Scientist: The target is the UPF0301 protein HKN95_04390 from Actinomycetota: MTDSLVGRLLMATPSLLDPNFYRTAVLMIEHDEEGSLGVVLNRPLDIPVADYLDDWETLVVEPPVVFAGGPVQQEVALAVGRGPQSEGDISALIIGDIQLIDLDLDPAAVPFEQIRVFSGYAAWGPGQLEAELEEEAWWIVECDQEDPFTADPQALWSTILKRQGGRLALFATLPDDPGLN

The starting nanobody, numbered sequentially along its chain, is: EVQLQASGGGLVQAGGSLRLSCAASGRTSLLSTAAWFRQAPGKEREFVTAINLQDGSTSYTDSVKGRFTISRDNAKNTVYLEMNSLKPEDTAVYYCATRFSGFRRNLGSPESYDYWGQGTQVTVSS

Colleague: All structures and outcomes here are computed, not measured by experiment.

Scientist: The first mutant changes the binder's glycine 26 to tyrosine and phenylalanine 100 to tryptophan. Gly26, in CDR1, grazes the target's Glu34, while Phe100, in CDR3, rests against its Val76 and Tyr121. Should this bind worse than the starting design, our reference?

Colleague: Yes, it is predicted to be far worse, with no reliable binding arrangement. Both edits add bulk and may crowd the interface, but their effects cannot be separated.

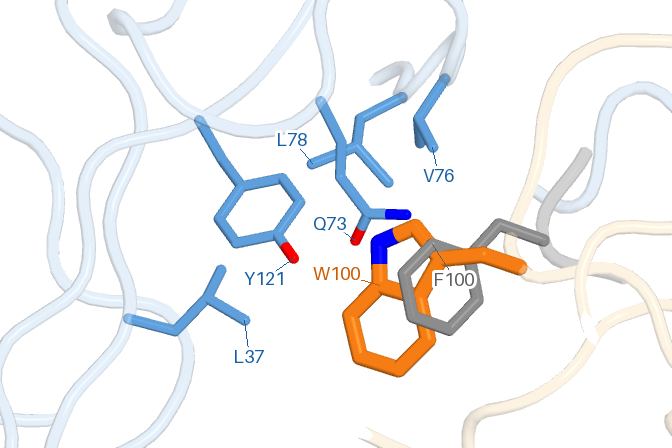
Phenylalanine 100 to tryptophan near the target's Val76 and Tyr121, with the old side chain gray, the new one orange and target residues blue. Here and below, any dashes link polar atoms that lie close in one sampled model; the description keeps to bonds found in a majority of the models.

Scientist: Next come serine 101 to histidine and arginine 105 to alanine, in CDR3. Ser101 hydrogen-bonds to the backbone of the target's Ala77 and contacts its Leu103. Arg105 lies against the target's Leu53 and forms a salt bridge with its Asp55. Does this qualify as an improvement?

Colleague: It doesn't; predicted binding drops sharply, and no dependable pose emerges. Histidine may fit poorly beside the target's strand, and alanine cannot form the salt bridge. Either could be responsible.

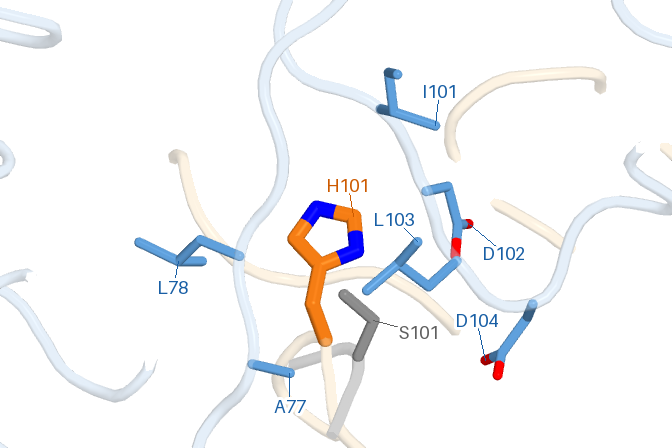
Serine 101 to histidine near the target's Ala77 and Leu103.

Scientist: Arg27 in CDR1 makes a salt bridge with the target's Glu30 and leans on its Leu37. Assess whether arginine 27 to histidine damages binding.

Colleague: It does; modelled binding suffers. Histidine hydrogen-bonds to the target's Glu30 and Glu34 backbone and touches its Gly35. Being shorter and mostly uncharged, it gives up the salt bridge and the Leu37 contact, which probably outweighs those gains.

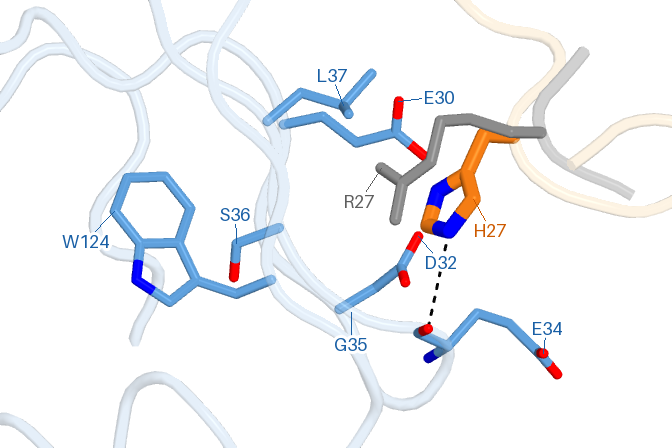
Arginine 27 to histidine near the target's Glu30, Glu34 and Leu37.

Scientist: Asn52 in CDR2 hydrogen-bonds to the target's Asp102. Is asparagine 52 to glutamine likely to strengthen binding?

Colleague: Yes, it is predicted to, and this becomes the reference. Glutamine keeps the bond and also reaches the target's Leu105, while the binder's Gln54 gains contact with the target's Ile90. The extra methylene seems to add packing without sacrificing the amide's partner.

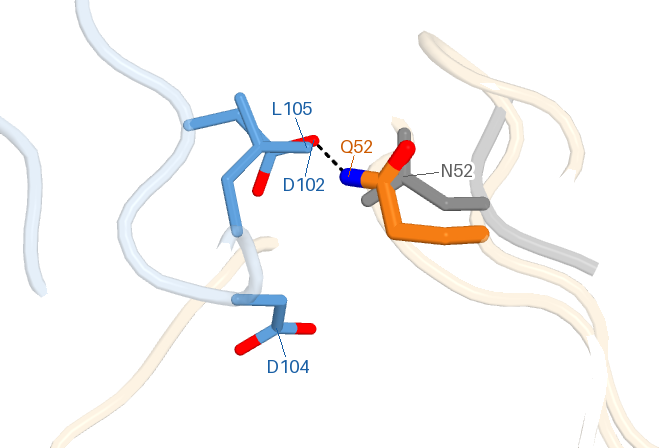
Asparagine 52 to glutamine near the target's Asp102 and Leu105.

Scientist: Now take serine 29 to lysine with glutamine 54 to asparagine. Ser29 in CDR1 hydrogen-bonds to the target's Glu30, and Gln54 has that Ile90 contact. Does the pair disrupt association?

Colleague: No, predicted association improves, and both edits carry forward. Lys29 only brushes the target's Glu30, Asn54 hydrogen-bonds to its Asp102, and the binder's Leu30 gains packing against the target's Leu100. Another hydrogen-bond donor and a positive charge plausibly suit this acidic surface, though neither edit can take the credit alone.

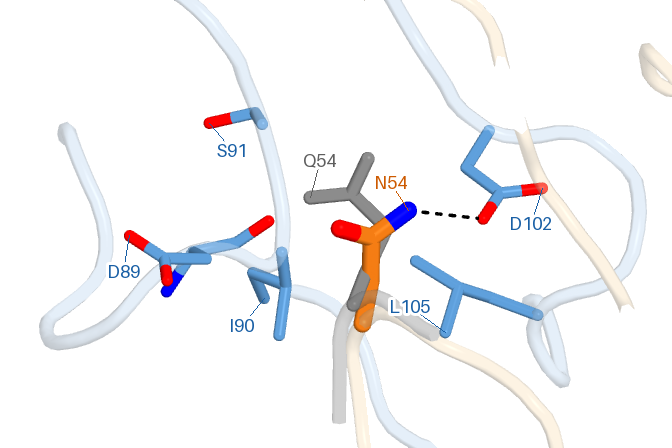
Glutamine 54 to asparagine near the target's Ile90 and Asp102.

Scientist: Gly102 in CDR3 lightly touches the target's Glu75, Val76, Ala77 and Asp104. Summarise the consequence of glycine 102 to asparagine.

Colleague: Essentially unaltered binding is predicted, so the reference stands. Asparagine settles against the target's Glu75. There appears to be room for a modest side chain, but little reward.

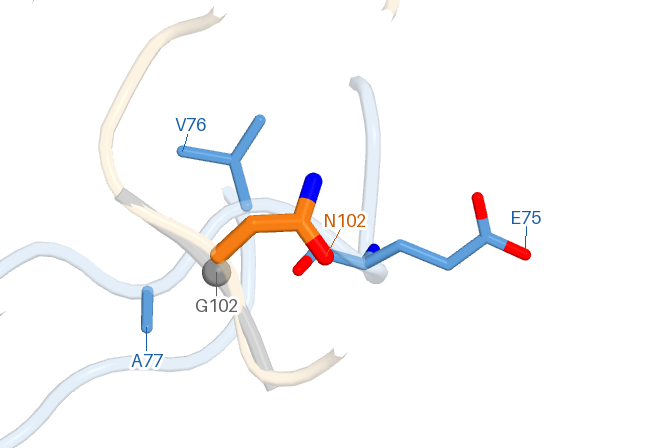
Glycine 102 to asparagine near the target's Glu75, Val76 and Ala77.

Scientist: At that same lightly contacting position, should glycine 102 to proline bind worse than the reference?

Colleague: Yes, far worse by prediction, with no trustworthy pose. Since asparagine is tolerated, the likely problem is proline's ring, which restricts the backbone and removes its amide hydrogen, right beside Ser101's bonds to the target.

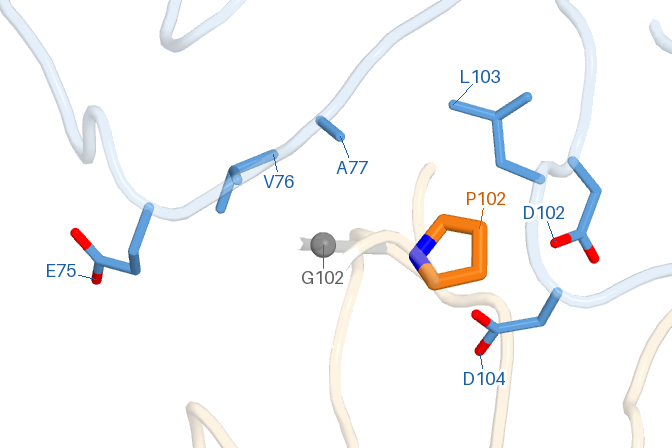
Glycine 102 to proline near the target's Glu75, Val76 and Ala77.

Scientist: Phe103 in CDR3 nestles among the target's Tyr52, Leu53, Val66, Glu75, Val76, Ala77, Val117 and Ser119, and makes a backbone hydrogen bond with Glu75. Does phenylalanine 103 to arginine earn a place among the improvements?

Colleague: It doesn't; computed binding falls steeply, and the binder has no reliable placement. This pocket is largely hydrophobic, so replacing its aromatic occupant with a charge is probably costly.

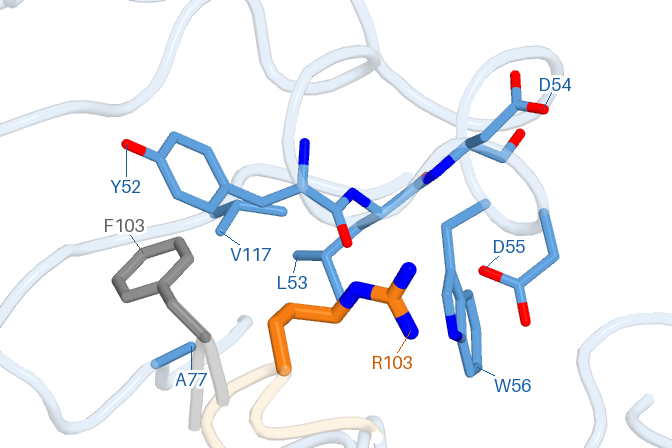
Phenylalanine 103 to arginine near the target's Tyr52, Leu53 and Val117.

Scientist: Besides contacting the target's Leu53 and Asp55, Arg105 now hydrogen-bonds to its Tyr52 backbone. Assess whether arginine 105 to serine harms binding.

Colleague: It does; predicted binding suffers badly, leaving no convincing pose. This single edit shows that the position matters in its own right. Serine presumably lacks the reach and charge to replace those interactions.

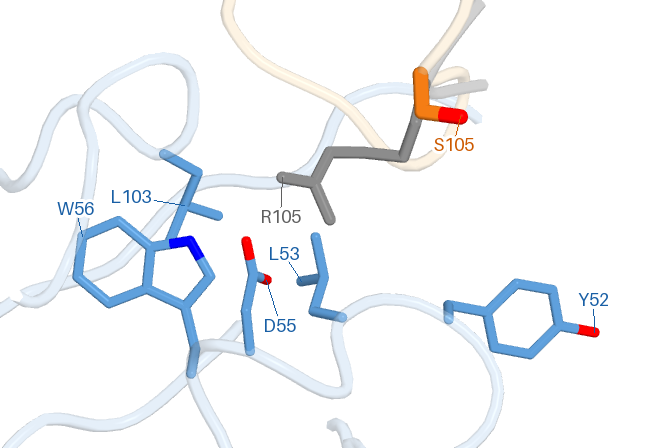
Arginine 105 to serine near the target's Tyr52, Leu53 and Asp55.

Scientist: Lys29 skims the target's Glu30, and Leu107 in CDR3 skims its Asp104. Is lysine 29 to serine with leucine 107 to glycine likely to strengthen binding?

Colleague: No, it is expected to weaken it greatly, and no credible pose is found. Such slight contacts don't explain that. Earlier designs accommodate Ser29, so Leu107 may support the loop's shape, but that edit is never tested alone.

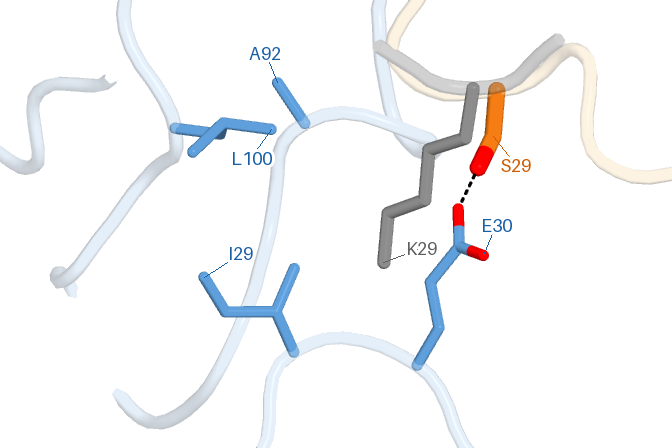
Lysine 29 to serine near the target's Glu30.

Scientist: With Lys29 again just brushing the target's Glu30, does lysine 29 to tyrosine disrupt association?

Colleague: Yes, predicted association is severely disrupted, with no dependable arrangement. Both serine and lysine have been accommodated here, so the rigid, bulky ring may be the obstacle.

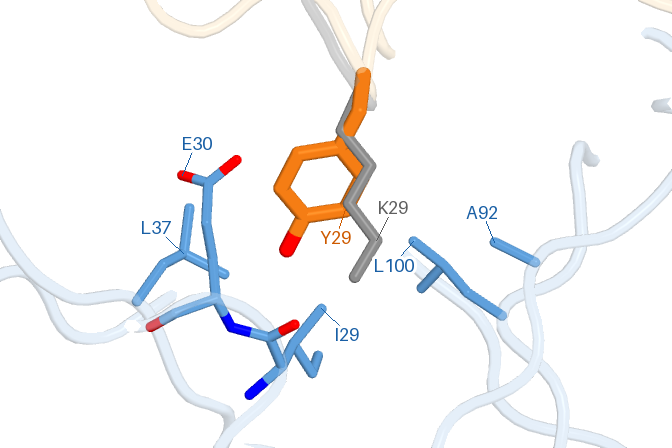
Lysine 29 to tyrosine near the target's Ile29, Glu30 and Leu37.

Scientist: Asp114 in CDR3 sits close to the target's Glu75, which is also negative. Summarise the consequence of aspartate 114 to serine.

Colleague: Enhanced binding is predicted, making this the reference. Serine hardly contacts Glu75, so the gain probably comes from relieving charge repulsion.

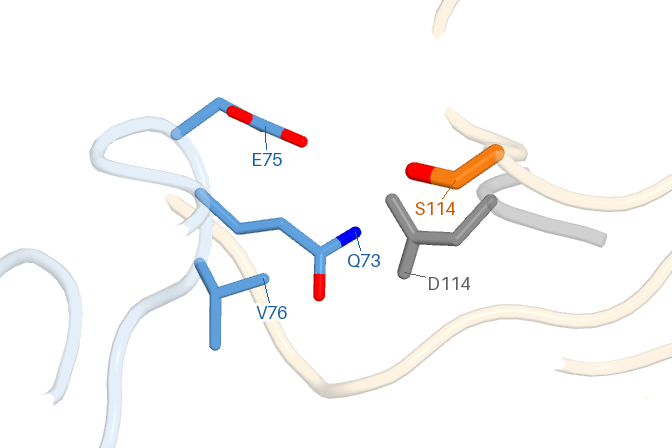
Aspartate 114 to serine near the target's Gln73 and Glu75.

Scientist: Gln52 hydrogen-bonds to the target's Asp102 and lies against its Asp104 and Leu105. Should glutamine 52 to tyrosine bind worse than the reference?

Colleague: Yes, the prediction is far worse. Tyrosine keeps only the Asp104 contact, and the binder's Arg105 loses its bond to the target's Tyr52 backbone. Asparagine and glutamine both bond to Asp102, suggesting that this site suits an amide better than a large ring.

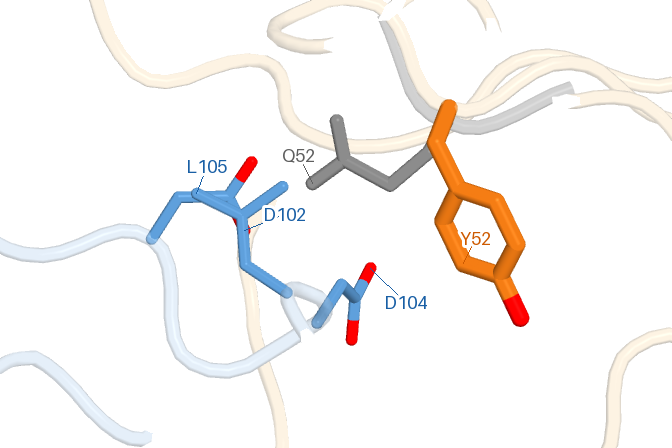
Glutamine 52 to tyrosine near the target's Asp102, Asp104 and Leu105.

Scientist: Phe100 still rests on the target's Val76 and Tyr121. Does phenylalanine 100 to leucine qualify as a gain?

Colleague: It doesn't; modelled binding is about flat, so phenylalanine stays. Leucine keeps Val76 but loses Tyr121. The binder also loses Arg27's salt bridge and Arg105's bond to the target's backbone, so the contacts don't readily explain the tie. A smaller hydrophobic residue apparently suffices here.

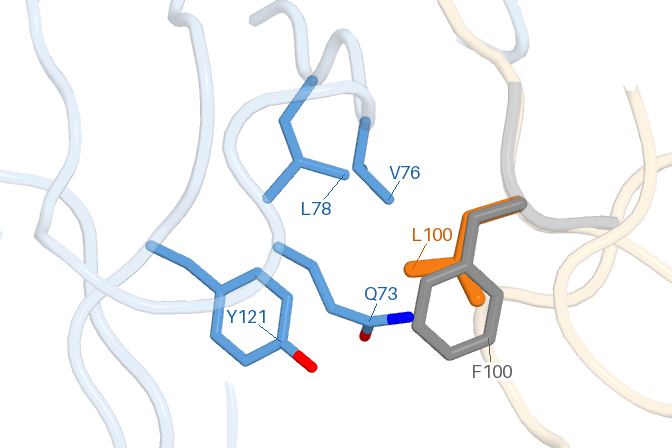
Phenylalanine 100 to leucine near the target's Val76 and Tyr121.

Scientist: Consider arginine 105 to leucine with tyrosine 115 to aspartate. Arg105 engages the target's Tyr52, Leu53 and Asp55, and Tyr115 in CDR3 hydrogen-bonds to its Gln73. Assess whether these edits damage binding.

Colleague: They do; computed binding suffers heavily, with no reliable pose. Leucine cannot make arginine's polar interactions, and aspartate adds negative charge near an acidic surface. The loss matches other Arg105 replacements, but leaves Tyr115's contribution unresolved.

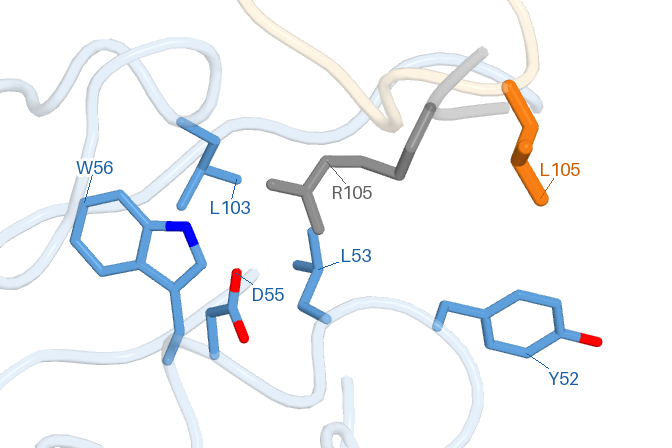
Arginine 105 to leucine near the target's Tyr52, Leu53 and Asp55.

Scientist: Ser32 in CDR1 touches and hydrogen-bonds to the target's Asp104, and Phe103 fills the hydrophobic pocket. Is serine 32 to glycine with phenylalanine 103 to leucine likely to strengthen binding?

Colleague: No, it is predicted to weaken it greatly, and no convincing placement remains. Glycine removes the hydroxyl, and leucine may underfill the pocket. The blame cannot be divided between them.

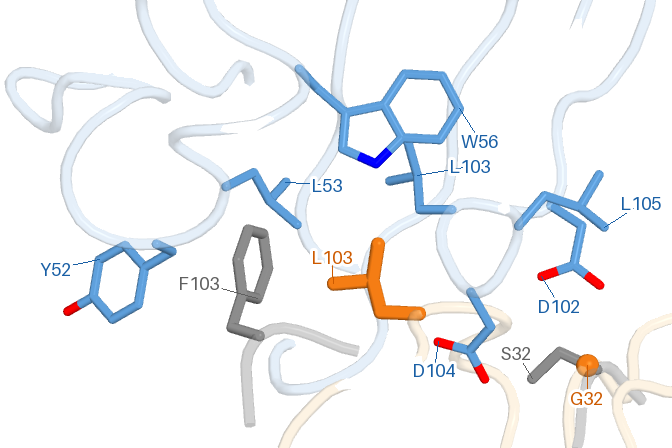
Serine 32 to glycine and phenylalanine 103 to leucine near the target's Tyr52, Leu53 and Asp104.

Scientist: Which design comes out best?

Colleague: The one carrying serine 29 to lysine, asparagine 52 to glutamine, glutamine 54 to asparagine and aspartate 114 to serine. It is predicted to bind far better than the start, with moderate confidence in its interface.

Its sequence is: EVQLQASGGGLVQAGGSLRLSCAASGRTKLLSTAAWFRQAPGKEREFVTAIQLNDGSTSYTDSVKGRFTISRDNAKNTVYLEMNSLKPEDTAVYYCATRFSGFRRNLGSPESYSYWGQGTQVTVSS

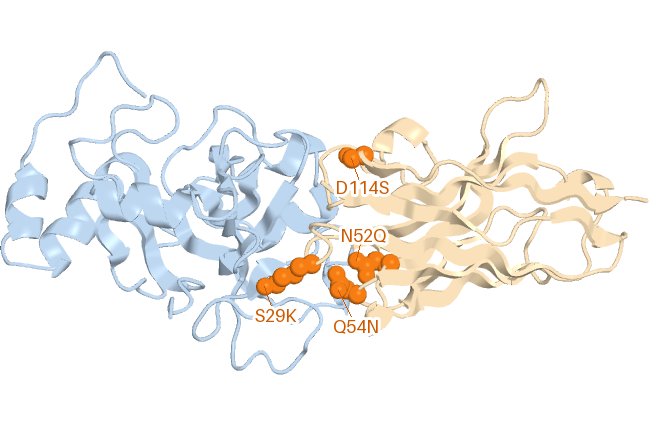
The whole final complex, with the target pale blue, the binder pale orange and side chains that differ from the start as orange spheres.

Scientist: What does this target want from a binder?

Colleague: The predictions favor a CDR3 with Phe103 in the hydrophobic pocket, Arg105 reaching the target's Asp55, and Ser101 bonded to its Ala77 backbone. At binder position 100, phenylalanine and leucine do about equally well.

The target's acidic residues favor positive or hydrogen-bonding partners. Its Glu30 pairs with the binder's Arg27, and its Asp102 with the amides of Gln52 and Asn54. Its Asp104 is met by the binder's Ser32, Thr33 and Arg99, though those are not tested individually.

On the binder, the predictions argue against tyrosine at 29 or 52, proline at 102, a charge in place of Phe103, and replacing Arg27 or Arg105. They also favor a small neutral residue over aspartate at 114, beside the target's Glu75.